Client: Which surface of the target does this nanobody cover? The target is thymidylate kinase from an Acidobacteriota bacterium.

Target sequence: MGTLVALEGIDGSGKSTQASLLNDQLRDRGFDSVVFREPGDSVFGDKLRQQFRDGRTISAKEEARLFIEDRRIDVNENIRPALVAGKVVVMDRYYFSTMAYQGALGLNTYQLQKTNELFAPKPDLTLILDLPAETSAERIRAARGLPDSYEGTEYLRRVRELFLEFCGSDVVAVDAETEVGELSAKILRKVLAVVEGP

Starting nanobody: QVQLVESGGGLVQAGGSLRLSCAASGFIVSNYVMAWFRRAPGKEREFVAAIIGGTDYTFYTDSVKGRFTISRDHAKNTVSLQMNSLRPEDTAVYYCAAYSPLFGGFELYLYWGQGTRVTVSA

Predicted structure:
């Protein structure tokens, strides 16, 4: 069985960049690694993207259901086959994102975790790329070239708090307020410790 | 279509109270961050209060803490601002605003009401 690593964190924490860098670094070291991103290409993922584009009209419960159904497909078609093939699987968001984002909308995070773990493989390591919500908003605005406007950080602050509450033995926060290369090196060290073992 | 409509503005004496209401249509309040902003004459719009619509998590600017309370009513799909111990400097047009907490996206207050005027006389 392969190794499952999840990169989590609030928007603008650098997850996609770090997932890509981690994958390249693992391949350079001879590991057979792959990156998957959630939500995926399912009909449920398409519905979620429509809601995000056009404004939410569905409840937080229905959103969570759509994420879970998208994840069932991702697990069956991508994650589990890759793990059976002995690959290092790097997730750009996984079910801790559902727990944090829908939990910040009022859903029970323990119940969300239990529901996902009935079918979704538990990560061998989850890394929370942590930074203040205000820093996250600044990074996204700068990257998009957007002018100053009335930014909302209230939700991201709550999401960040939930991610930090999930930390434990195999869920570890790393400081994402560092340079891209420094963060990438830190992530790689933690992942190699799991992939290579003691 | 997304629409926010404020009500409850008016003239009130200093020390008095007023309750503003914001009716939302075209989205579910519990999935949004709902907020109140205000614009005093000759000034820029400033943040007053916010609530994560599905929760009791609230945020206030320092000048209104302890005097104003933001709340929501899921059945009516509304957000309210209870304003107590009003002062002349609270005189402003009050705007209801919202943003969708987008998964994987940058958050902006994109939805705004037309505003309701509050005048606090000395």
């Amino acid at each position: 069985m392969g190794t499952l690593v999840a990169l989590e964190g609030i928007d603008g924490s650098g997850k996609s960049t770090q997932a890509s860098l981690l994958n390249d670094q693992l391949r350079d070291r001879g590991f057979d690694s792959v990156v998957f991103r959630e939500p995926g290409d399912s009909v449920f993922g398409d519905k979620l993207r429509q809601q995000f584009r056009d404004g939410r009209t569905i409840s937080a419960k229905e959103e969570a259901r759509l994420f879970i159904e998208d994840r069932r497909i991702d697990v069956n078609e991508n994650i589990r086959p890759a793990l059976v093939a002995g690959k290092v699987v790097v997730m750009d968001r996984y079910y801790f994102s559902t727990m944090a984002y829908q939990g910040a909308l009022g859903l029970n995070t323990y119940q969300l975790q239990k529901t996902n773990e009935l079918f979704a493989p538990k990560p061998d390591l989850t890394l929370i790329l942590d930074l203040p919500a205000e820093t996250s908003a600044e990074r996204i605005r700068a990257a998009r070239g957007l002018p100053d406007s009335y930014e909302g950080t209230e939700y991201l602050r709550r999401v960040r708090e939930l991610f930090l509450e999930f930390c434990g033995s195999d869920v570890v926060a790393v400081d994402a307020e560092t340079e891209v290369g420094e963060l990438s090196a830190k992530i790689l060290r933690k992942v190699l410790a799991v992939v290579e073992g003691p | 279509q997304v629409q926010l409509v404020e009500s409850g503005g008016g003239l009130v004496q200093a020390g008095g109270s007023l309750r503003l209401s914001c009716a939302a249509s075209g989205f579910i309040v519990s999935n949004y961050v709902m907020a109140w902003f205000r614009r005093a004459p000759g000034k820029e719009r400033e943040f007053v209060a916010a609530i994560i619509g599905g929760t009791d998590y609230t945020f206030y600017t320092d000048s209104v803490k302890g005097r104003f309370t933001i709340s929501r009513d899921h059945a009516k799909n509304t957000v309210s601002l209870q304003m107590n111990s009003l002062r002349p400097e609270d005189t402003a047009v009050y705007y209801c605003a919202a943003y969708s907490p987008l998964f994987g996206g940058f958050e902006l207050y994109l939805y705004w009401g037309q505003g309701t005027r509050v005048t606090v006389s000395a």

Consultant: It covers several helices and adjoining loops, chiefly the target's Tyr150 to Arg158 stretch, the region around Arg56, and an aromatic patch including Phe52 and Phe67. All structures and binding effects here are computed estimates, untested by experiment. Mutations always refer to the binder, and numbering runs sequentially along each chain, without an antibody scheme.

Client: What does Ile28→Trp + Asn31→Lys do to the strength of the complex?

Consultant: It is predicted to weaken it greatly. In the baseline, the best design so far, CDR1's Ile28 rests on target Thr57 and Ile58, while Asn31 hydrogen-bonds to the target backbone at Ile58 and Ala60. The variant cannot be placed reliably, but both larger side chains may disturb that close fit.

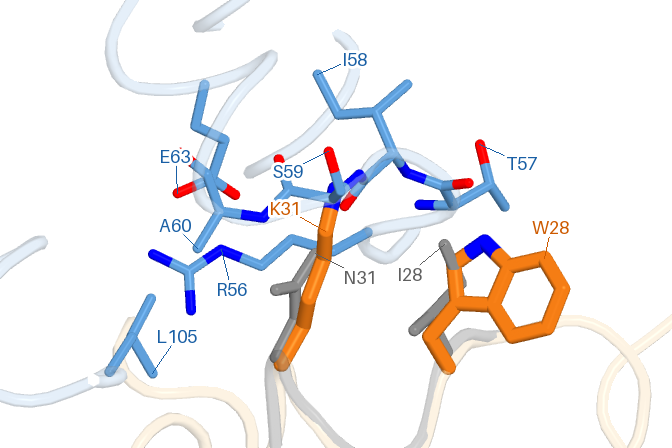
Ile28→Trp + Asn31→Lys is overlaid on the earlier pose near target Arg56 to Ala60, with old side chains gray, new ones orange and target residues blue. Dashes in these pictures mark polar contacts in a single prediction; only those that persist from model to model count as bonds in the text.

Client: Relative to the baseline, would Ala50→Val + Phe106→Leu be expected to raise or lower binding?

Consultant: Lower it, most likely. Binder Ala50 sits against target Glu154, and binder Phe106 against target Ile140 and Arg141. Branched valine might crowd the glutamate, but with no dependable structure, neither mutation can be singled out.

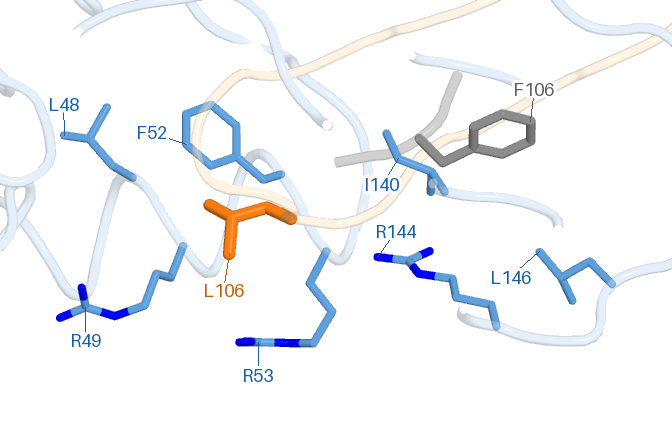
Phe106→Leu is overlaid on the earlier pose near target Phe52, Ile140 and Arg144.

Client: What's the verdict on Asn31→Ser + Tyr99→Leu?

Consultant: Unfavourable, with weaker predicted binding. Tyr99 in CDR3 hydrogen-bonds to target Glu154 and to the backbone there and at Tyr155. The new geometry is uncertain, but leucine has no hydroxyl for those bonds, and serine may fall short of asparagine's partners.

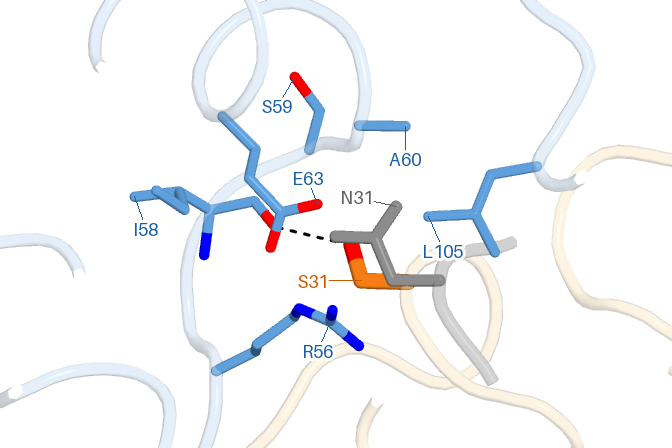
Asn31→Ser is shown with target Arg56, Ile58 and Ala60.

Client: How does Tyr99→Leu + Phe106→Gly affect the complex?

Consultant: It weakens it sharply in the model. No clear pose emerges. The tyrosine hydroxyl is again missing, now along with the ring facing target Ile140. Two setbacks sharing Tyr99→Leu cast suspicion on it without isolating it.

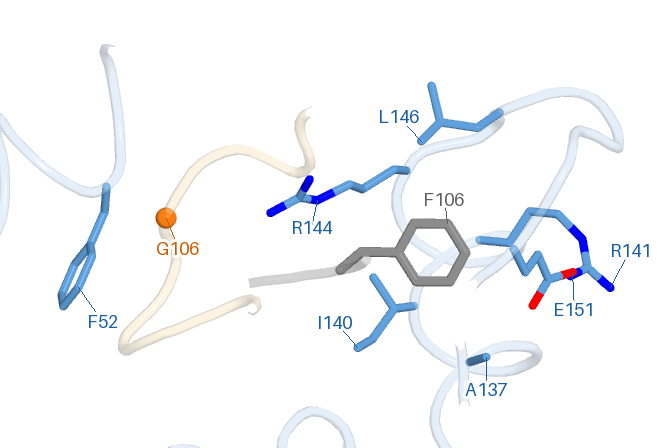
Phe106→Gly is overlaid on the earlier pose near target Ile140, Arg141 and Glu151.

Client: Would Thr55→Ser + Glu107→Ala be expected to raise or lower binding?

Consultant: Raise it, most likely, so this becomes the baseline. Binder Ser55 keeps threonine's contact with target Leu105 and adds hydrogen bonds to the target backbone at Ala104 and Leu105. Binder Ala107 retains the backbone bond to target Gly152 while removing a negative charge near target Asp11. Binder Tyr57 also switches its hydrogen bond from target Arg158 to Glu161. Better hydrogen bonding, less repulsion or both could account for the gain.

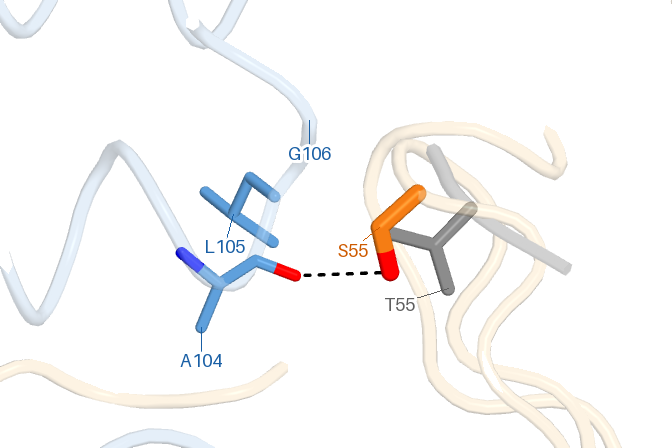
Thr55→Ser is shown with target Ala104, Leu105 and Gly106.

Client: What's the verdict on Ala50→Phe + Tyr57→Arg?

Consultant: Unfavourable, with far weaker predicted binding. Binder Tyr57 lies against target Arg158, where another arginine could be repelled, and phenylalanine may not fit alanine's place beside target Glu154. Both are inferences, as the variant's placement is unresolved.

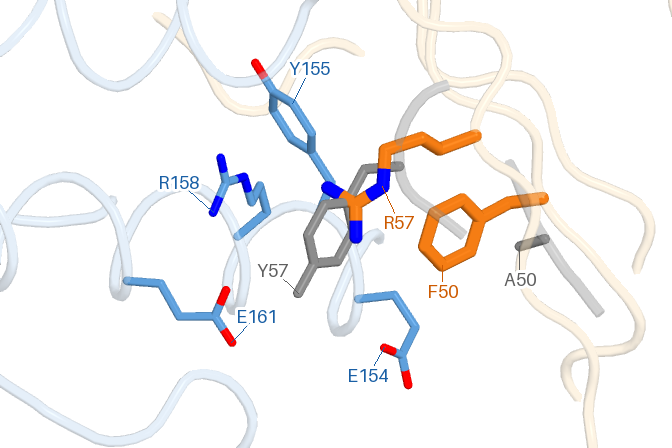
Ala50→Phe + Tyr57→Arg is shown with target Glu154, Arg158 and Glu161.

Client: What does Ile52→Leu + Pro101→Gly do to the strength of the complex?

Consultant: It is expected to reduce it severely. Both original residues touch target Tyr155, and the proline's backbone bonds to target Arg56. The new contacts are unknown, but glycine may loosen CDR3, while leucine's different branching may spoil the fit against target Arg158.

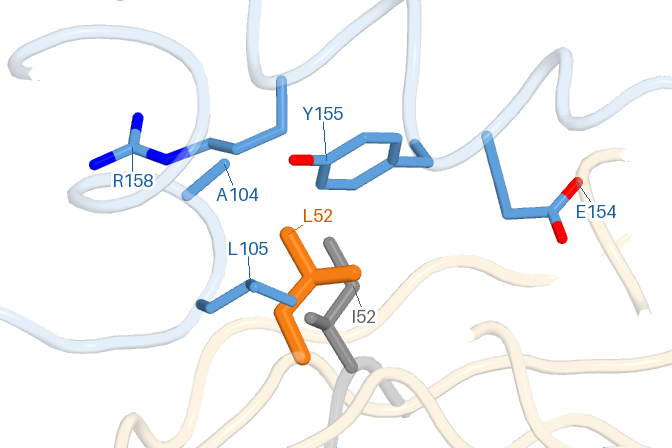
Ile52→Leu is shown with target Tyr155 and Arg158.

Client: Should Ile52→Val + Ser100→Asn + Gly104→Ala raise or lower binding?

Consultant: Lower it steeply, by prediction. Binder Ser100 only grazes target Arg56, whereas Gly104 bonds through its backbone to target Asp11. An added methyl might distort that backbone, and valine offers less packing surface than isoleucine, though no reliable pose confirms either idea.

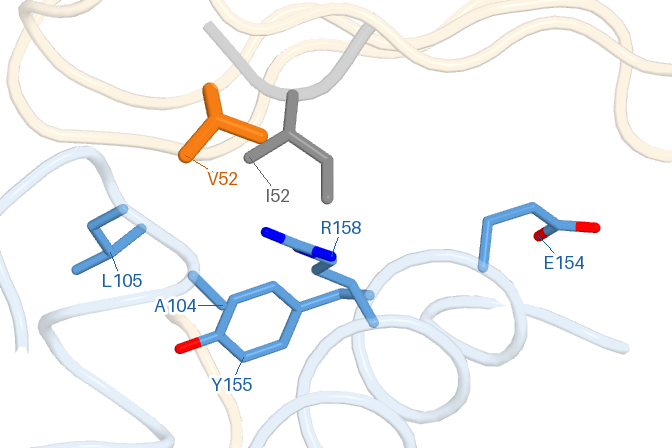
Ile52→Val is shown with target Leu105, Tyr155 and Arg158.

Client: What's the verdict on Gly105→Pro + Phe106→Met?

Consultant: Strongly unfavourable for modelled binding. Binder Gly105 also makes a backbone bond to target Asp11. Proline lacks an amide hydrogen and restricts the backbone, so it could break that bond. How methionine sits against target Ile140 remains unclear.

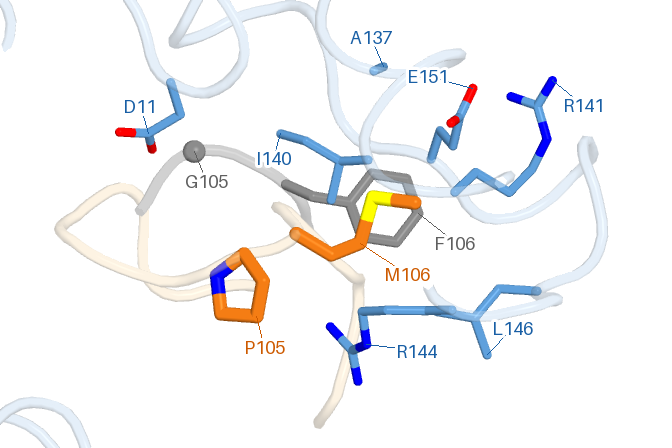
Gly105→Pro + Phe106→Met is shown with target Asp11, Ile140 and Arg141.

Client: What does Pro101→Tyr + Phe103→Leu do to the complex?

Consultant: It weakens it greatly in the prediction. Binder Phe103 nestles among target Phe52, Phe67 and Tyr101, a setting suited to an aromatic ring. The variant finds no convincing position. Leucine may underfill that patch, and losing proline may reshape the loop.

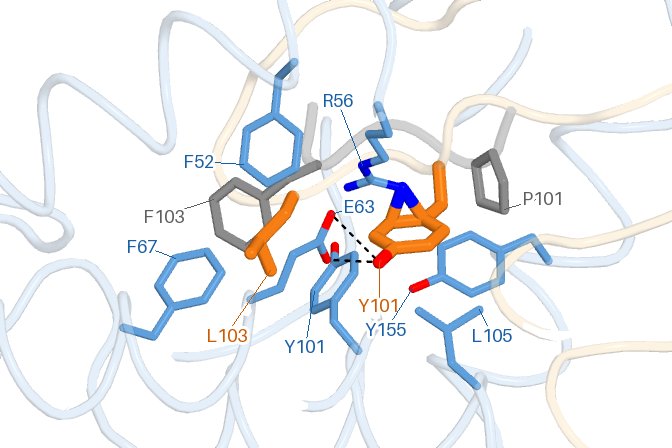
Pro101→Tyr + Phe103→Leu is shown with target Phe52, Arg56, Phe67 and Tyr155.

Client: Would Val33→Tyr + Gly104→Phe be expected to raise or lower binding?

Consultant: Lower it a great deal, most likely. Binder Val33 only brushes target Glu154 and Tyr155, but light contact need not mean spare room. Without a trustworthy pose, crowding there or at the glycine's bond to target Asp11 is only a plausible cause.

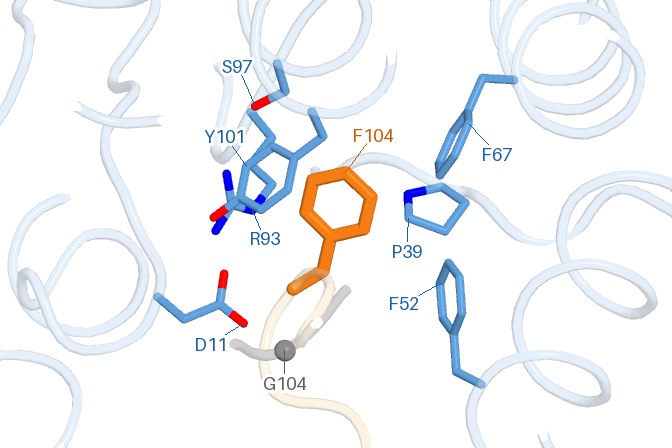
Gly104→Phe is shown with target Asp11, Phe67 and Arg93.

Client: What's the verdict on Ala107→Leu + Tyr109→Leu?

Consultant: Unfavourable, with much weaker computed binding. Binder Tyr109 lies along target Tyr150 to Gly152 and hydrogen-bonds to Glu154. Leucine offers neither its flat ring nor its hydroxyl. Extra bulk at binder position 107 might also disturb the backbone bond to target Gly152, though the new arrangement is undetermined.

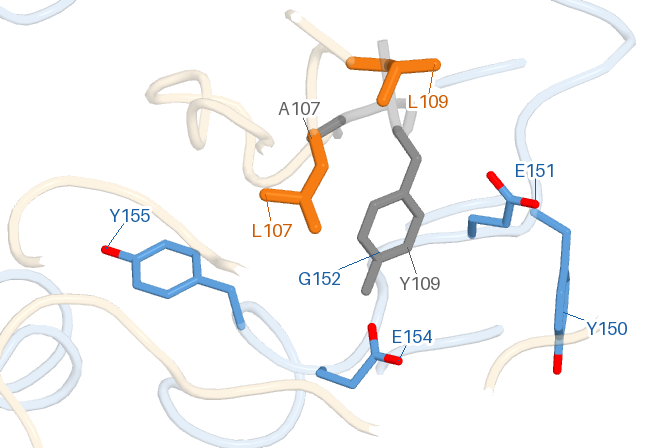
Ala107→Leu + Tyr109→Leu is shown with target Tyr150, Gly152 and Glu154.

Client: How does Tyr57→Pro + Phe106→Tyr change the strength of the complex?

Consultant: Predicted strength falls heavily. Proline cannot reproduce tyrosine's packing on target Arg158 or its bond to Glu161, and may bend CDR2. The model gives no firm placement for the new hydroxyl at binder position 106.

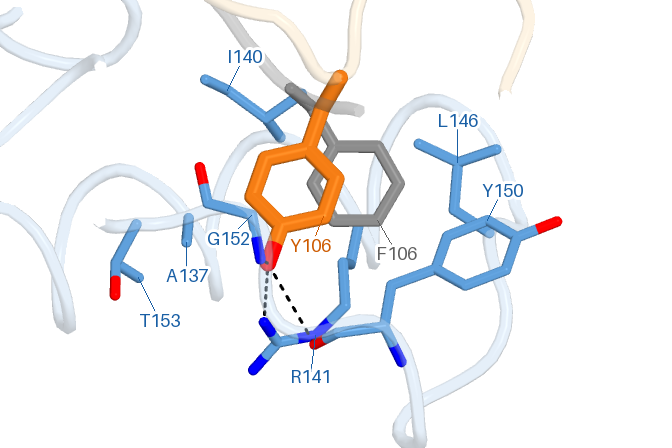
Phe106→Tyr is shown with target Ile140, Arg141 and Leu146.

Client: Should Tyr57→Phe + Tyr99→Phe + Phe106→Gly raise or lower binding?

Consultant: Lower it drastically, the model suggests. Both tyrosines keep their rings but lose the hydroxyls suited to target Glu161 and Glu154. That suggests the polar bonds matter, although the pose is unsettled and the ring facing target Ile140 disappears too.

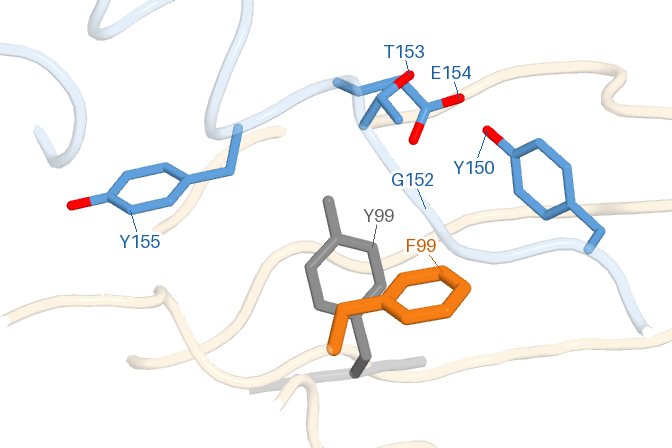
Tyr99→Phe is shown with target Gly152, Glu154 and Tyr155.

Client: What's the verdict on Leu102→Gly + Phe106→Gly + Ala107→Glu?

Consultant: Favourable: predicted binding improves, and all three enter the baseline. Binder Gly102 gives up packing on target Phe52 and merely skims Arg56, Tyr101 and Tyr155. Binder Gly106 has no lasting contact, and Glu107 keeps the backbone bond to target Gly152.

These contacts don't explain the gain, though the glycines might let CDR3 settle more comfortably. The Phe106 ring is dispensable here, which points toward the tyrosine mutations in earlier variants containing Phe106→Gly. Any cost of Glu107 can evidently be offset.

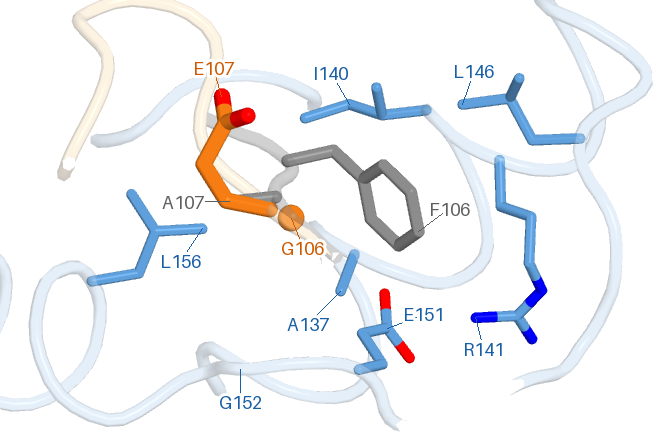
Phe106→Gly + Ala107→Glu is shown with target Ile140, Glu151 and Gly152.

Client: What does Gly54→Trp + Gly102→Asp do to the complex?

Consultant: It is predicted to weaken it greatly. Both glycines touch the target only lightly, Gly54 near target Leu105. No credible pose results, but tryptophan may be too large, and aspartate may be costly to bury near target Tyr101 and Tyr155, despite nearby Arg56.

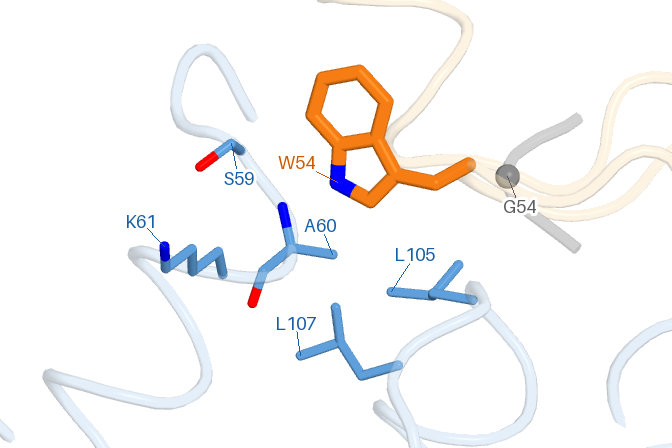
Gly54→Trp is shown with target Ala60, Lys61 and Leu105.

Client: Would Ser55→Pro + Gly105→Tyr be expected to raise or lower binding?

Consultant: Lower it sharply, most likely. Proline would probably remove serine's bond to the backbone of target Ala104. Tyrosine adds bulk where glycine just grazes target Asp11, Ile140 and Arg144. The variant's structure is too uncertain to separate these effects.

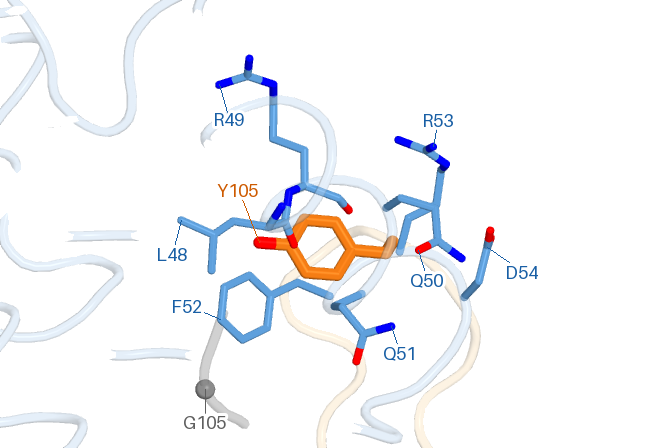
Gly105→Tyr is overlaid on the earlier pose near target Leu48 to Asp54.

Client: What's the verdict on Val29→Phe + Glu107→Ser?

Consultant: Favourable: modelled binding improves, and both are kept. Binder position 29 has no persistent target contact before or after, and Ser107 preserves the backbone bond to target Gly152. Elsewhere, binder Phe103 gains contact with target Arg56 and loses Arg93, while binder Tyr99 stops packing against target Tyr155. Removing a charge near acidic target residues or adjusting CDR1 internally might help, but the contacts don't settle it.

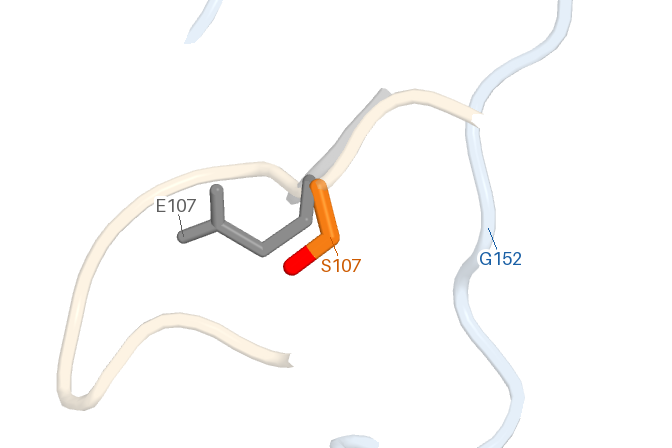
Glu107→Ser is shown with target Gly152.

Client: Which design ranks best overall?

Consultant: The one carrying Val29→Phe + Thr55→Ser + Leu102→Gly + Phe106→Gly + Glu107→Ser. Its predicted binding is far better than the start's, with moderate confidence in the interface.

Its sequence: QVQLVESGGGLVQAGGSLRLSCAASGFIFSNYVMAWFRRAPGKEREFVAAIIGGSDYTFYTDSVKGRFTISRDHAKNTVSLQMNSLRPEDTAVYYCAAYSPGFGGGSLYLYWGQGTRVTVSA

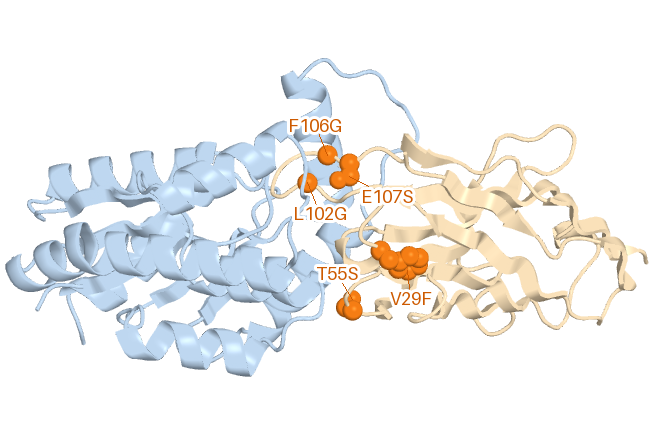
The whole final complex shows the target in pale blue and the binder in pale orange, with side chains that differ from the start as orange spheres.

Client: So what does this target want from a binder?

Consultant: The predictions favour tyrosines at binder positions 99 and 109, hydrogen-bonding to target Glu154, and at 57, lying on target Arg158 and bonding to Glu161. They also favour binder Phe103 against target Phe52 and Phe67, with binder Pro101 beside target Arg56 and Tyr155. Framework residues Phe37, Arg45 and Trp112 cover target Tyr150, though no variant tests them.

Around these, small side chains appear to suit the binder: alanine at 50, serine at 55, glycine at 54, 102 and 104 to 106, and a small neutral residue at 107, which bonds through its backbone. The predictions discourage adding bulk at 50, 54, 104 or 105, putting proline at 55, 57 or 105, and removing the tyrosine hydroxyls. Because every variant combines mutations, each single-position preference remains an inference.